# Substitutions in a minibinder for a WYL domain-containing protein

The target is a WYL domain-containing protein.

Target sequence: MDNKEIKILYTNWKGETTIRRIIPKKIVFESNEWHKEEQWCLRAHDCDKDTERTFACKDIKQWTID

Starting binder: SNKNNLKIILTILFLLFIYFLKFGDEEGLKNAKDKLKEIIKEDKELFEEAKKSFIEYAKKQGDKELVEKIEKIIEEVEKEAQ

Computed backbone of the complex, before any changes:
């Protein structure tokens, strides 16, 4: 964990809560096809999937910065 | 509700300040500052409450240099949001 990776506890659209390993990139306030109303989102690299993902900030339940 | 969402995002933005400062991510830091300015303009009272709580948290961690960096960045953001 000496690189830029952090862990978040995230609840997905199915209500499943899992630990995600990410590299945060930026905060945006946006809508998309998954949520029609604008909301605060975190764009981050998902280290497990090796791809960029967008996480709804309201669904990030816990953070670790270590 | 919008107020609860703002509390969540303020917490995340302050944590991102720590993260982006730690790794020298100037682009991420600029983004976080810009978003904090938007929230200050929307609900300054909520921002002031969150600022106080976060600074207390940072002081409790014992990293005096980090606290000084955070306070400086917050002051810059407050000035630019005026």
């Amino acid at each position: 964990m000496d690189n830029k990776e952090i862990k978040i506890l995230y609840t997905n659209w199915k209500g499943e809560t899992t630990i995600r390993r990410i590299i945060p990139k930026k905060i945006v306030f946006e809508s998309n096809e998954w949520h029609k109303e604008e909301q605060w989102c975190l764009r981050a690299h998902d280290c497990d999937k090796d791809t960029e993902r967008t996480f709804a900030c309201k669904d990030i339940k816990q953070w670790t910065i270590d | 509700s919008n107020k609860n969402n703002l509390k969540i995002i303020l917490t995340i933005l302050f944590l991102l300040f720590i993260y982006f400062l730690k790794f020298g991510d100037e682009e991420g830091l600029k983004n976080a500052k810009d978003k904090l300015k938007e929230i200050i303009k929307e609900d300054k009272e909520l921002f002031e409450e969150a600022k106080k709580s976060f600074i207390e948290y940072a002081k409790k961690q014992g990293d005096k240099e980090l606290v000084e960096k955070i306070e400086k960045i917050i002051e810059e953001v407050e000035k630019e949001a005026q």

Every structure and binding outcome described here is a computational prediction, not a measurement.

## The first helix and its neighbours

In the starting binder, the initial reference, L15 touches target W63 and I65, L16 touches P24, I27 and W63, Y19 hydrogen-bonds to K4's backbone, and K35 meets I27 and W40. What follows from L15→F, L16→A, Y19→Q and K35→Q?

Prediction: The modelled interface deteriorates sharply, and the candidate has no reliable placement. Shrinking binder L16 and Y19 probably removes important nonpolar surface.

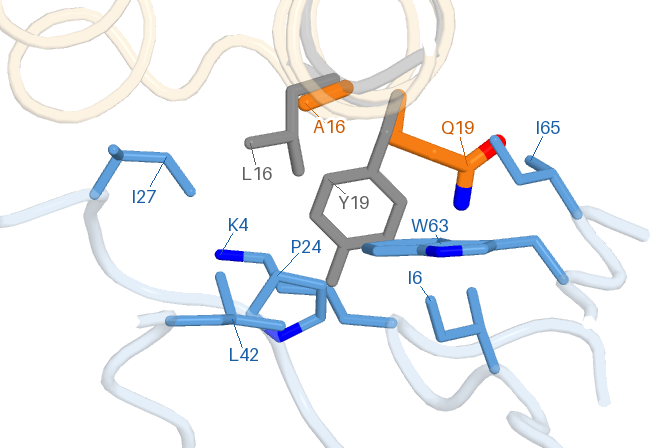
Y19→Q and L16→A, overlaid on the reference pose, with old side chains gray, new ones orange and target residues, including K4, P24 and W63, blue. Dashes in these pictures mark polar contacts in a single prediction; the discussion ignores those that don't recur across predictions.

Binder Y19 also rests against target I6 and P24, K22 grazes D66, and N31 touches K26 and hydrogen-bonds to I27's backbone. How do Y19→R, K22→E and N31→L fare?

Prediction: They are predicted to be highly damaging, leaving the pose uncertain. Arginine may replace the ring poorly, and leucine's side chain cannot hydrogen-bond.

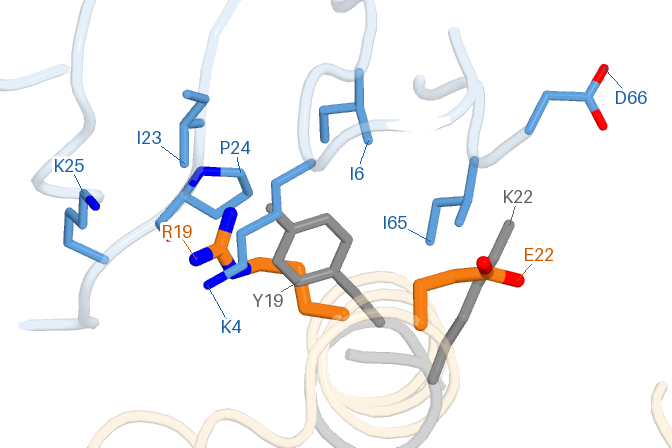
Y19→R and K22→E, overlaid on the reference pose, near target K4, P24 and D66.

Binder F23 lies against target N3 and K4. What if F23→Y accompanies L15→V, N31→T and K35→V, at positions facing target W63, K26 and W40?

Prediction: A large deterioration results in the model. Binder Y23 loses target N3, while T31, V35 and I9 all lose target I27. The compact, β-branched replacements may reach less far and suit helices poorly.

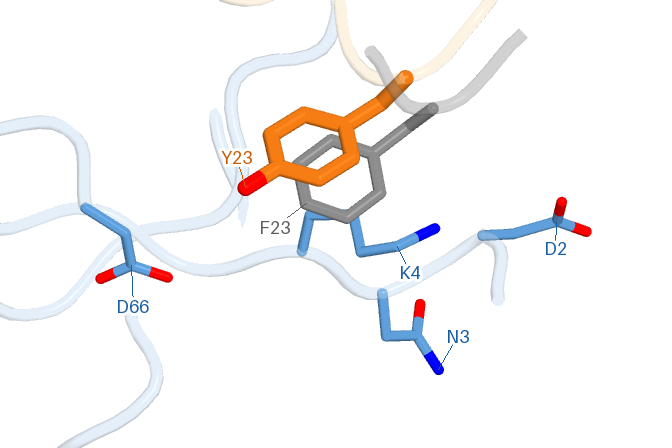
F23→Y beside target N3 and K4.

Binder I8 touches target K58, I12 meets C57 and W63, and F23 covers N3 and K4. What do I8→M, I12→N and F23→M do?

Prediction: The set is strongly deleterious in the model, although binder N12 hydrogen-bonds to target W63 and the C57 and I60 backbones, and M8 adds target K61. Those bonds may not repay the cost of burying a polar amide.

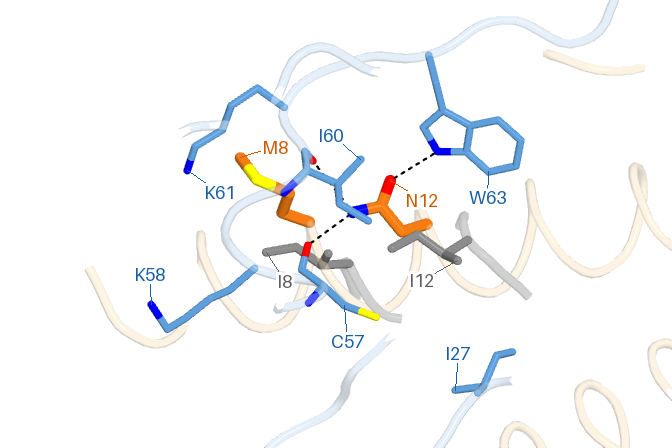
I12→N and I8→M near target C57, K58, I60 and W63.

## Around target W40 and P24

Binder I9 sits against target I27, W40 and C57, while L6 brushes W40 and K22 brushes D66. What comes of L6→W, I9→F and K22→R?

Prediction: The modelled interface deteriorates greatly. Both new rings meet target W40, but F9 loses target C57, and binder L13, L15 and I39 lose contacts. The added bulk plausibly displaces the helices.

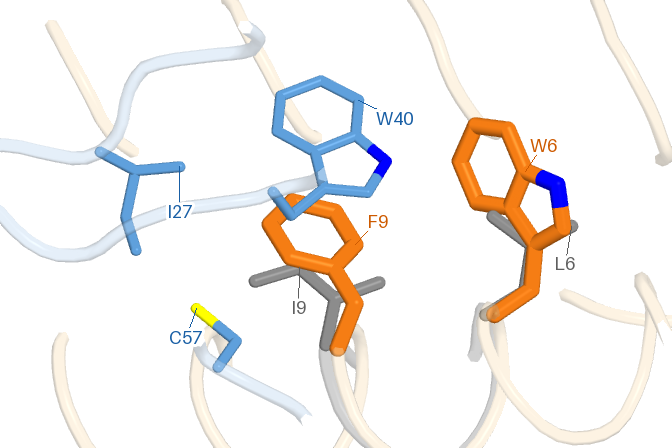
I9→F and L6→W with target I27, W40 and C57.

Binder I9 and K35 share target I27 and W40, and binder L16 and Y19 share target P24. How does a candidate with I9→L, L16→Q, Y19→R and K35→I compare?

Prediction: It fares far worse, with no dependable pose. Polar groups facing the nonpolar target P24 are a possible cause.

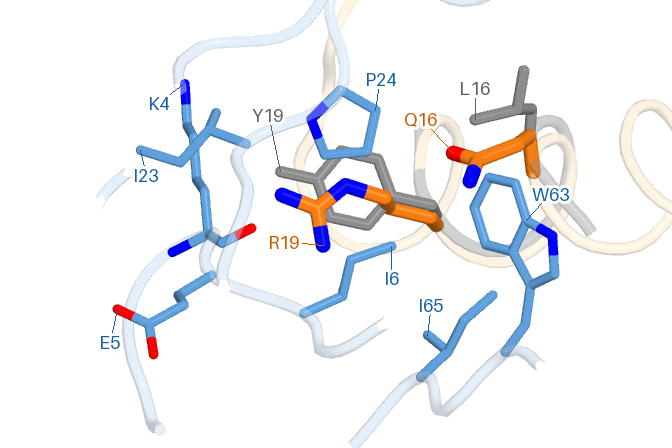
L16→Q and Y19→R, overlaid on the reference pose, near target I6, P24 and W63.

Binder Y19 and F23 both contact target K4, and binder E38 skims target W40. What about Y19→N, F23→I and E38→D?

Prediction: Severe damage is predicted, and no convincing complex forms. Removing both rings probably leaves the target's N-terminal segment poorly covered.

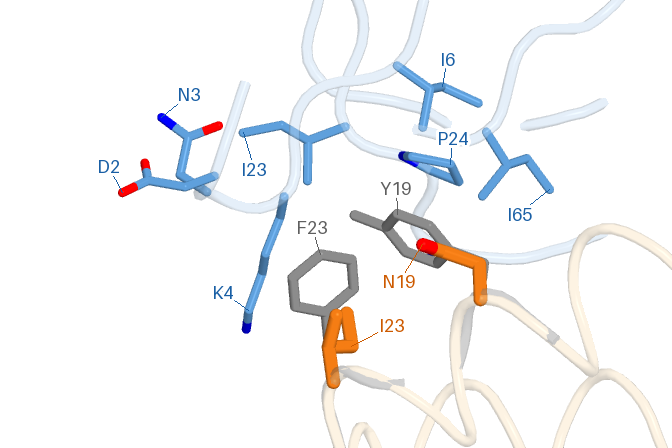
Y19→N and F23→I, overlaid on the reference pose, near target N3, K4 and I6.

Binder L6 and G28 lightly touch target W40 and K25 respectively, I8 meets K58, and I9 meets I27, W40 and C57. What follows from L6→F, I8→W, I9→V and G28→P?

Prediction: These substitutions are predicted to be very deleterious. With the placement unreliable, contacts cannot explain why, though large rings could crowd the interface and proline could strain the second helix.

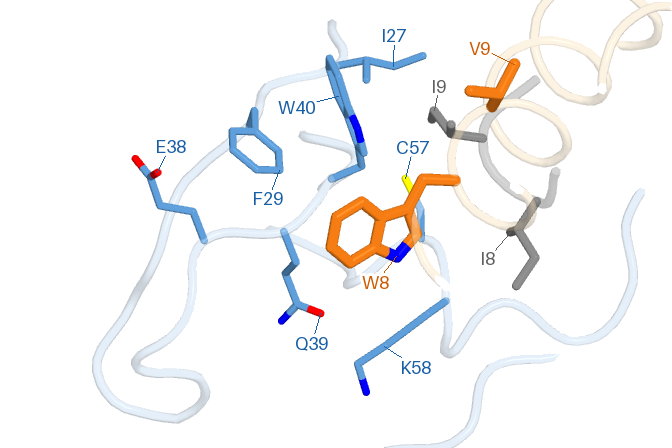
I8→W and I9→V with target W40, C57 and K58.

## Around target W63 and C57

Binder L15 and L16 lean on target W63, I9 reaches I27, W40 and C57, and K22 grazes D66. What is the effect of I9→V, L15→K, L16→M and K22→L?

Prediction: The combination is predicted to be neutral, so the starting design remains the reference. Binder V9 loses target I27 and K15 loses I65, while M16 trades P24 for K26 and L42. Keeping positions 9 and 16 nonpolar may preserve the fit, with lysine's hydrocarbon stem covering target W63.

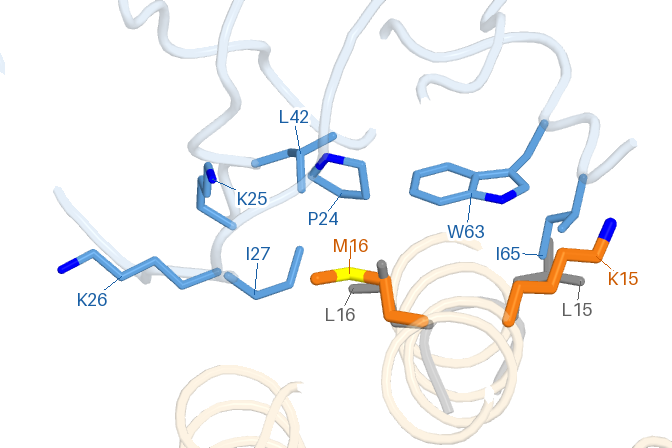
L16→M and L15→K near target I27, L42 and W63.

Binder I8 contacts target K58, I12 contacts C57 and W63, F23 meets N3 and K4, and K35 meets I27 and W40. How do I8→K, I12→L, F23→Q and K35→P fare?

Prediction: The modelled interface improves, and this candidate becomes the reference. Binder K8 hydrogen-bonds to the target backbone at C57, K58 and I60, and Q23 does so at K4. L12 retains its predecessor's partners, P35 keeps target W40, and binder D25 gains a bond to target N3. Lysine's ammonium group suits carbonyls exposed at a helix end, so the gain may come from adding hydrogen bonds while position 12 stays nonpolar. No substitution is tested alone.

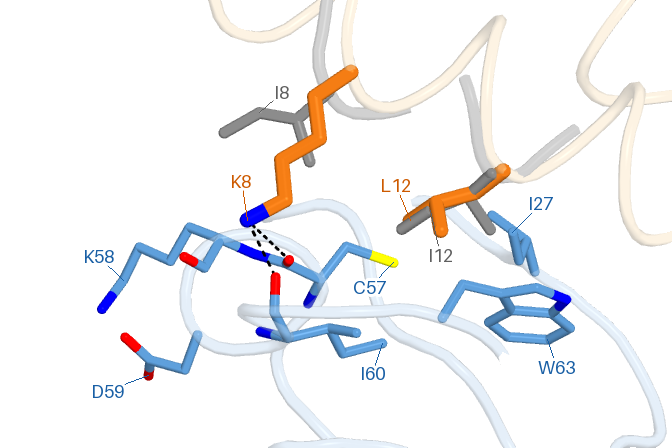
I12→L and I8→K with target C57, K58, I60 and W63.

Binder K8 now bonds to the target backbone, I9 touches target W40 and C57, and L13 touches I27. What happens with K8→N, I9→Y and L13→Y?

Prediction: They are highly damaging in the model, and the pose becomes uncertain. Asparagine probably lacks lysine's reach, and the tyrosines may be too bulky.

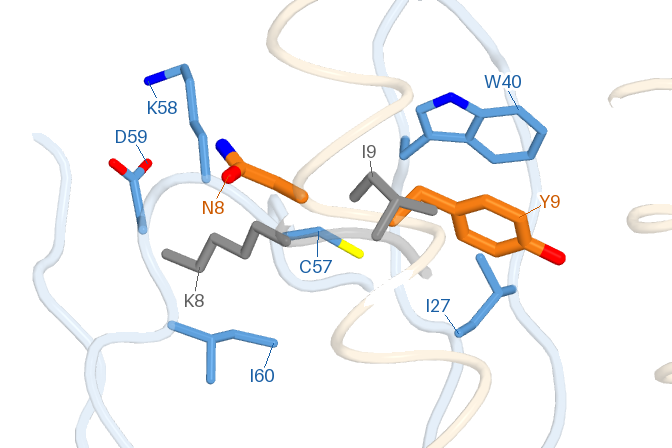
I9→Y and K8→N near target W40, C57, K58 and I60.

Binder T11 has no lasting target contact, L15 touches target W63, and E38 only skims F29 and W40. What do T11→G, L15→F and E38→R bring?

Prediction: Together they are predicted to be beneficial, and all enter the reference. Binder F15 spans target I6, W63 and T64, R38 lies against F29 and W40, and G11 grazes W63. Arginine suits aromatic faces, and glycine may make room for the phenylalanine. L15→F also appears in the first candidate, suggesting that its companions cause the damage there.

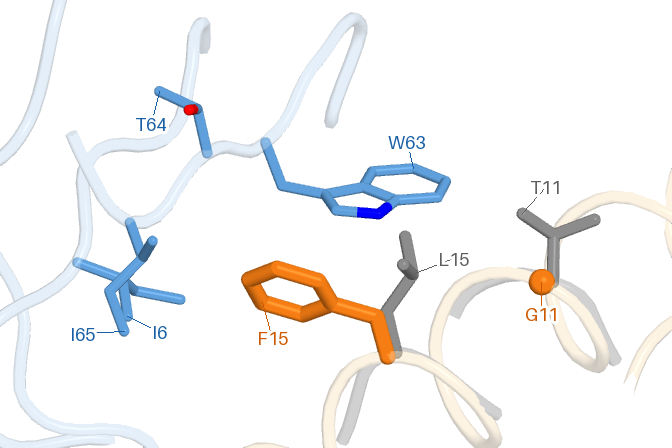
L15→F and T11→G with target I6, W63, T64 and I65.

## From the target's N-terminal segment to W40

Binder Y19 engages target K4, I6, P24 and I65, D25 bonds to N3, and G24 has no persistent partner. What results from Y19→Q, G24→V and D25→M?

Prediction: The modelled interface deteriorates severely. Binder Q19 hardly reaches target K4, M25 cannot keep the N3 bond, and V24 adds no stable contact. Losing both ring packing and hydrogen bonds is the likely cause.

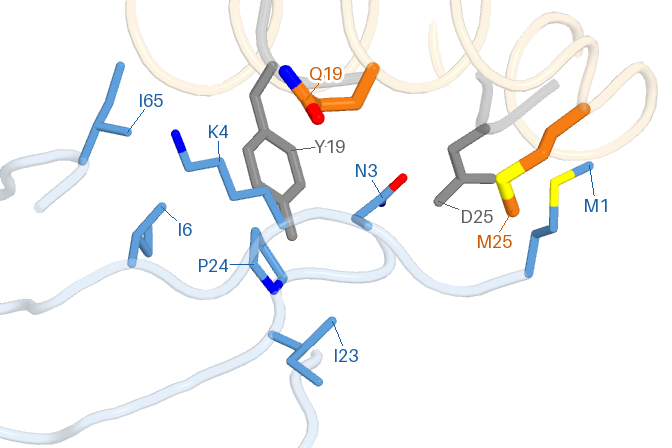
Y19→Q and D25→M near target N3, K4, I6 and P24.

Binder F15 covers target I6, W63 and T64, Q23 bonds to K4's backbone, and G28 brushes K25. How do F15→Y, Q23→T and G28→Q compare?

Prediction: They are predicted to be deleterious. Binder Q28 settles against target K25, but Y15 loses I6 and T23 loses the backbone bond. Threonine may be too short, and a hydroxyl may sit poorly near target I6.

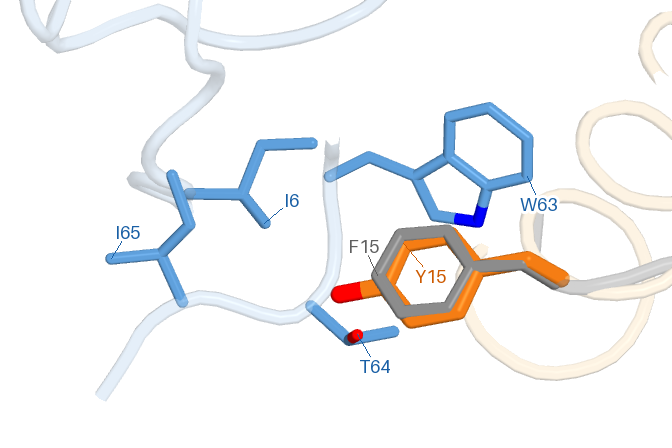
F15→Y with target I6, W63 and T64.

Binder I9 meets target W40 and C57, L13 touches I27, D25 bonds to N3, and R38 covers F29 and W40. What do I9→E, L13→Y, D25→Y and R38→L do?

Prediction: Heavy damage is predicted. Binder E9 only grazes target K58, while Y13 takes over its former partners. Y25 loses the bond to target N3, and L38 loses target F29. A carboxylate probably cannot settle on this nonpolar patch.

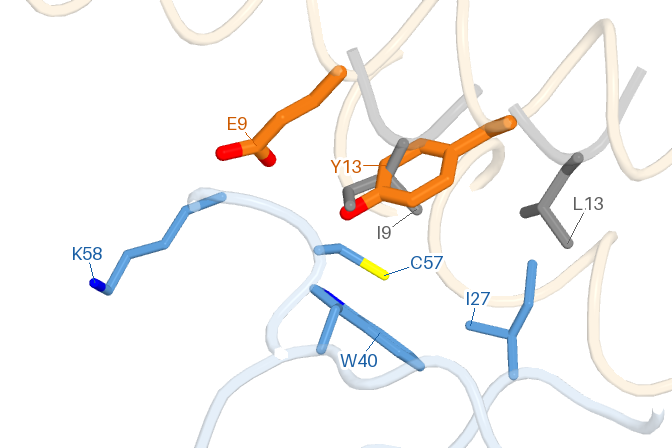
L13→Y and I9→E near target I27, W40, C57 and K58.

Binder Q23 and D25 hydrogen-bond to target K4 and N3 respectively, and N31 touches K26. What about Q23→H, D25→Y and N31→Q?

Prediction: The modelled interface deteriorates. Binder H23 touches target K4, Y25 meets K25 and Q31 keeps K26, but this packing apparently cannot replace the lost hydrogen bonds.

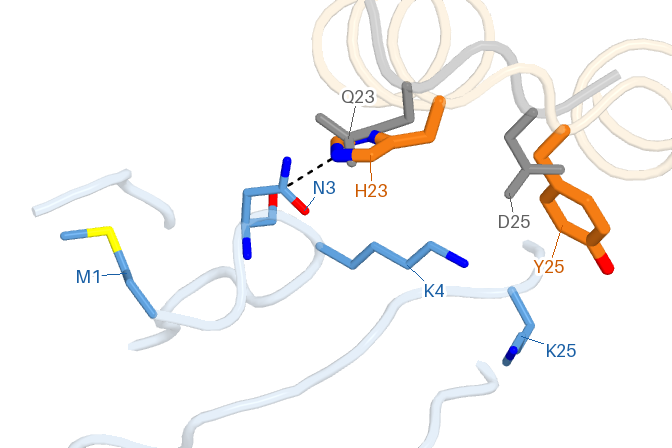
Q23→H and D25→Y near target N3, K4 and K25.

Binder L12 lies against target I27 and W63, L16 against P24 and I27, and both I9 and R38 against W40. What comes of I9→L, L12→G, L16→M and R38→M?

Prediction: The set is predicted to be very damaging. Binder L9 and M38 keep their positions' partners and M16 trades target I27 for W63, but G12 scarcely reaches W63, and binder K8 loses its bonds to target C57 and K58. Glycine likely leaves a cavity and loosens the helix.

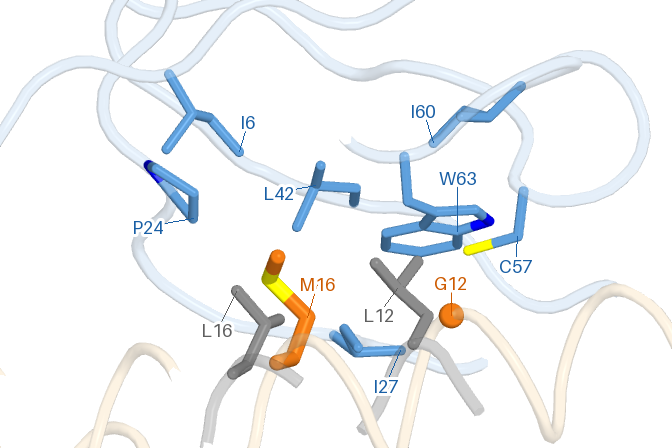
L16→M and L12→G near target P24, I27 and W63.

## The whole interface

The best design, predicted to be far better than the start, carries I8→K, T11→G, I12→L, L15→F, F23→Q, K35→P and E38→R.

Final binder: SNKNNLKKILGLLFFLFIYFLKQGDEEGLKNAKDPLKRIIKEDKELFEEAKKSFIEYAKKQGDKELVEKIEKIIEEVEKEAQ

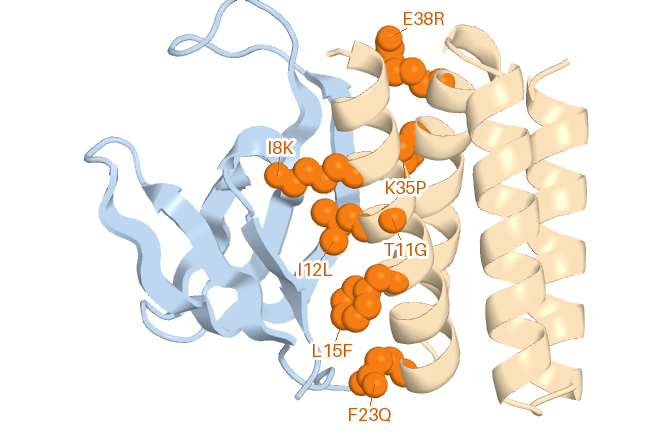
The final complex, with the target pale blue, the binder pale orange and side chains that differ from the start as orange spheres.

The predictions favor a first helix with medium-sized aliphatic side chains at binder positions 9, 12, 13 and 16, covering target P24, I27, W40, C57 and W63. Beside them, they favor phenylalanine at 15 and tyrosine at 19, whose replacement always accompanies severe deterioration. Around this core, binder K8, Q23 and D25 supply hydrogen bonds, and R38 lies against target F29 and W40.

Because substitutions come in groups, these individual preferences are inferences. The predictions argue against bulky rings at binder positions 6, 9 and 13, a charge at 9, tiny or polar residues at 12 and 16, and giving up the hydrogen bonds at 23 and 25 for packing alone.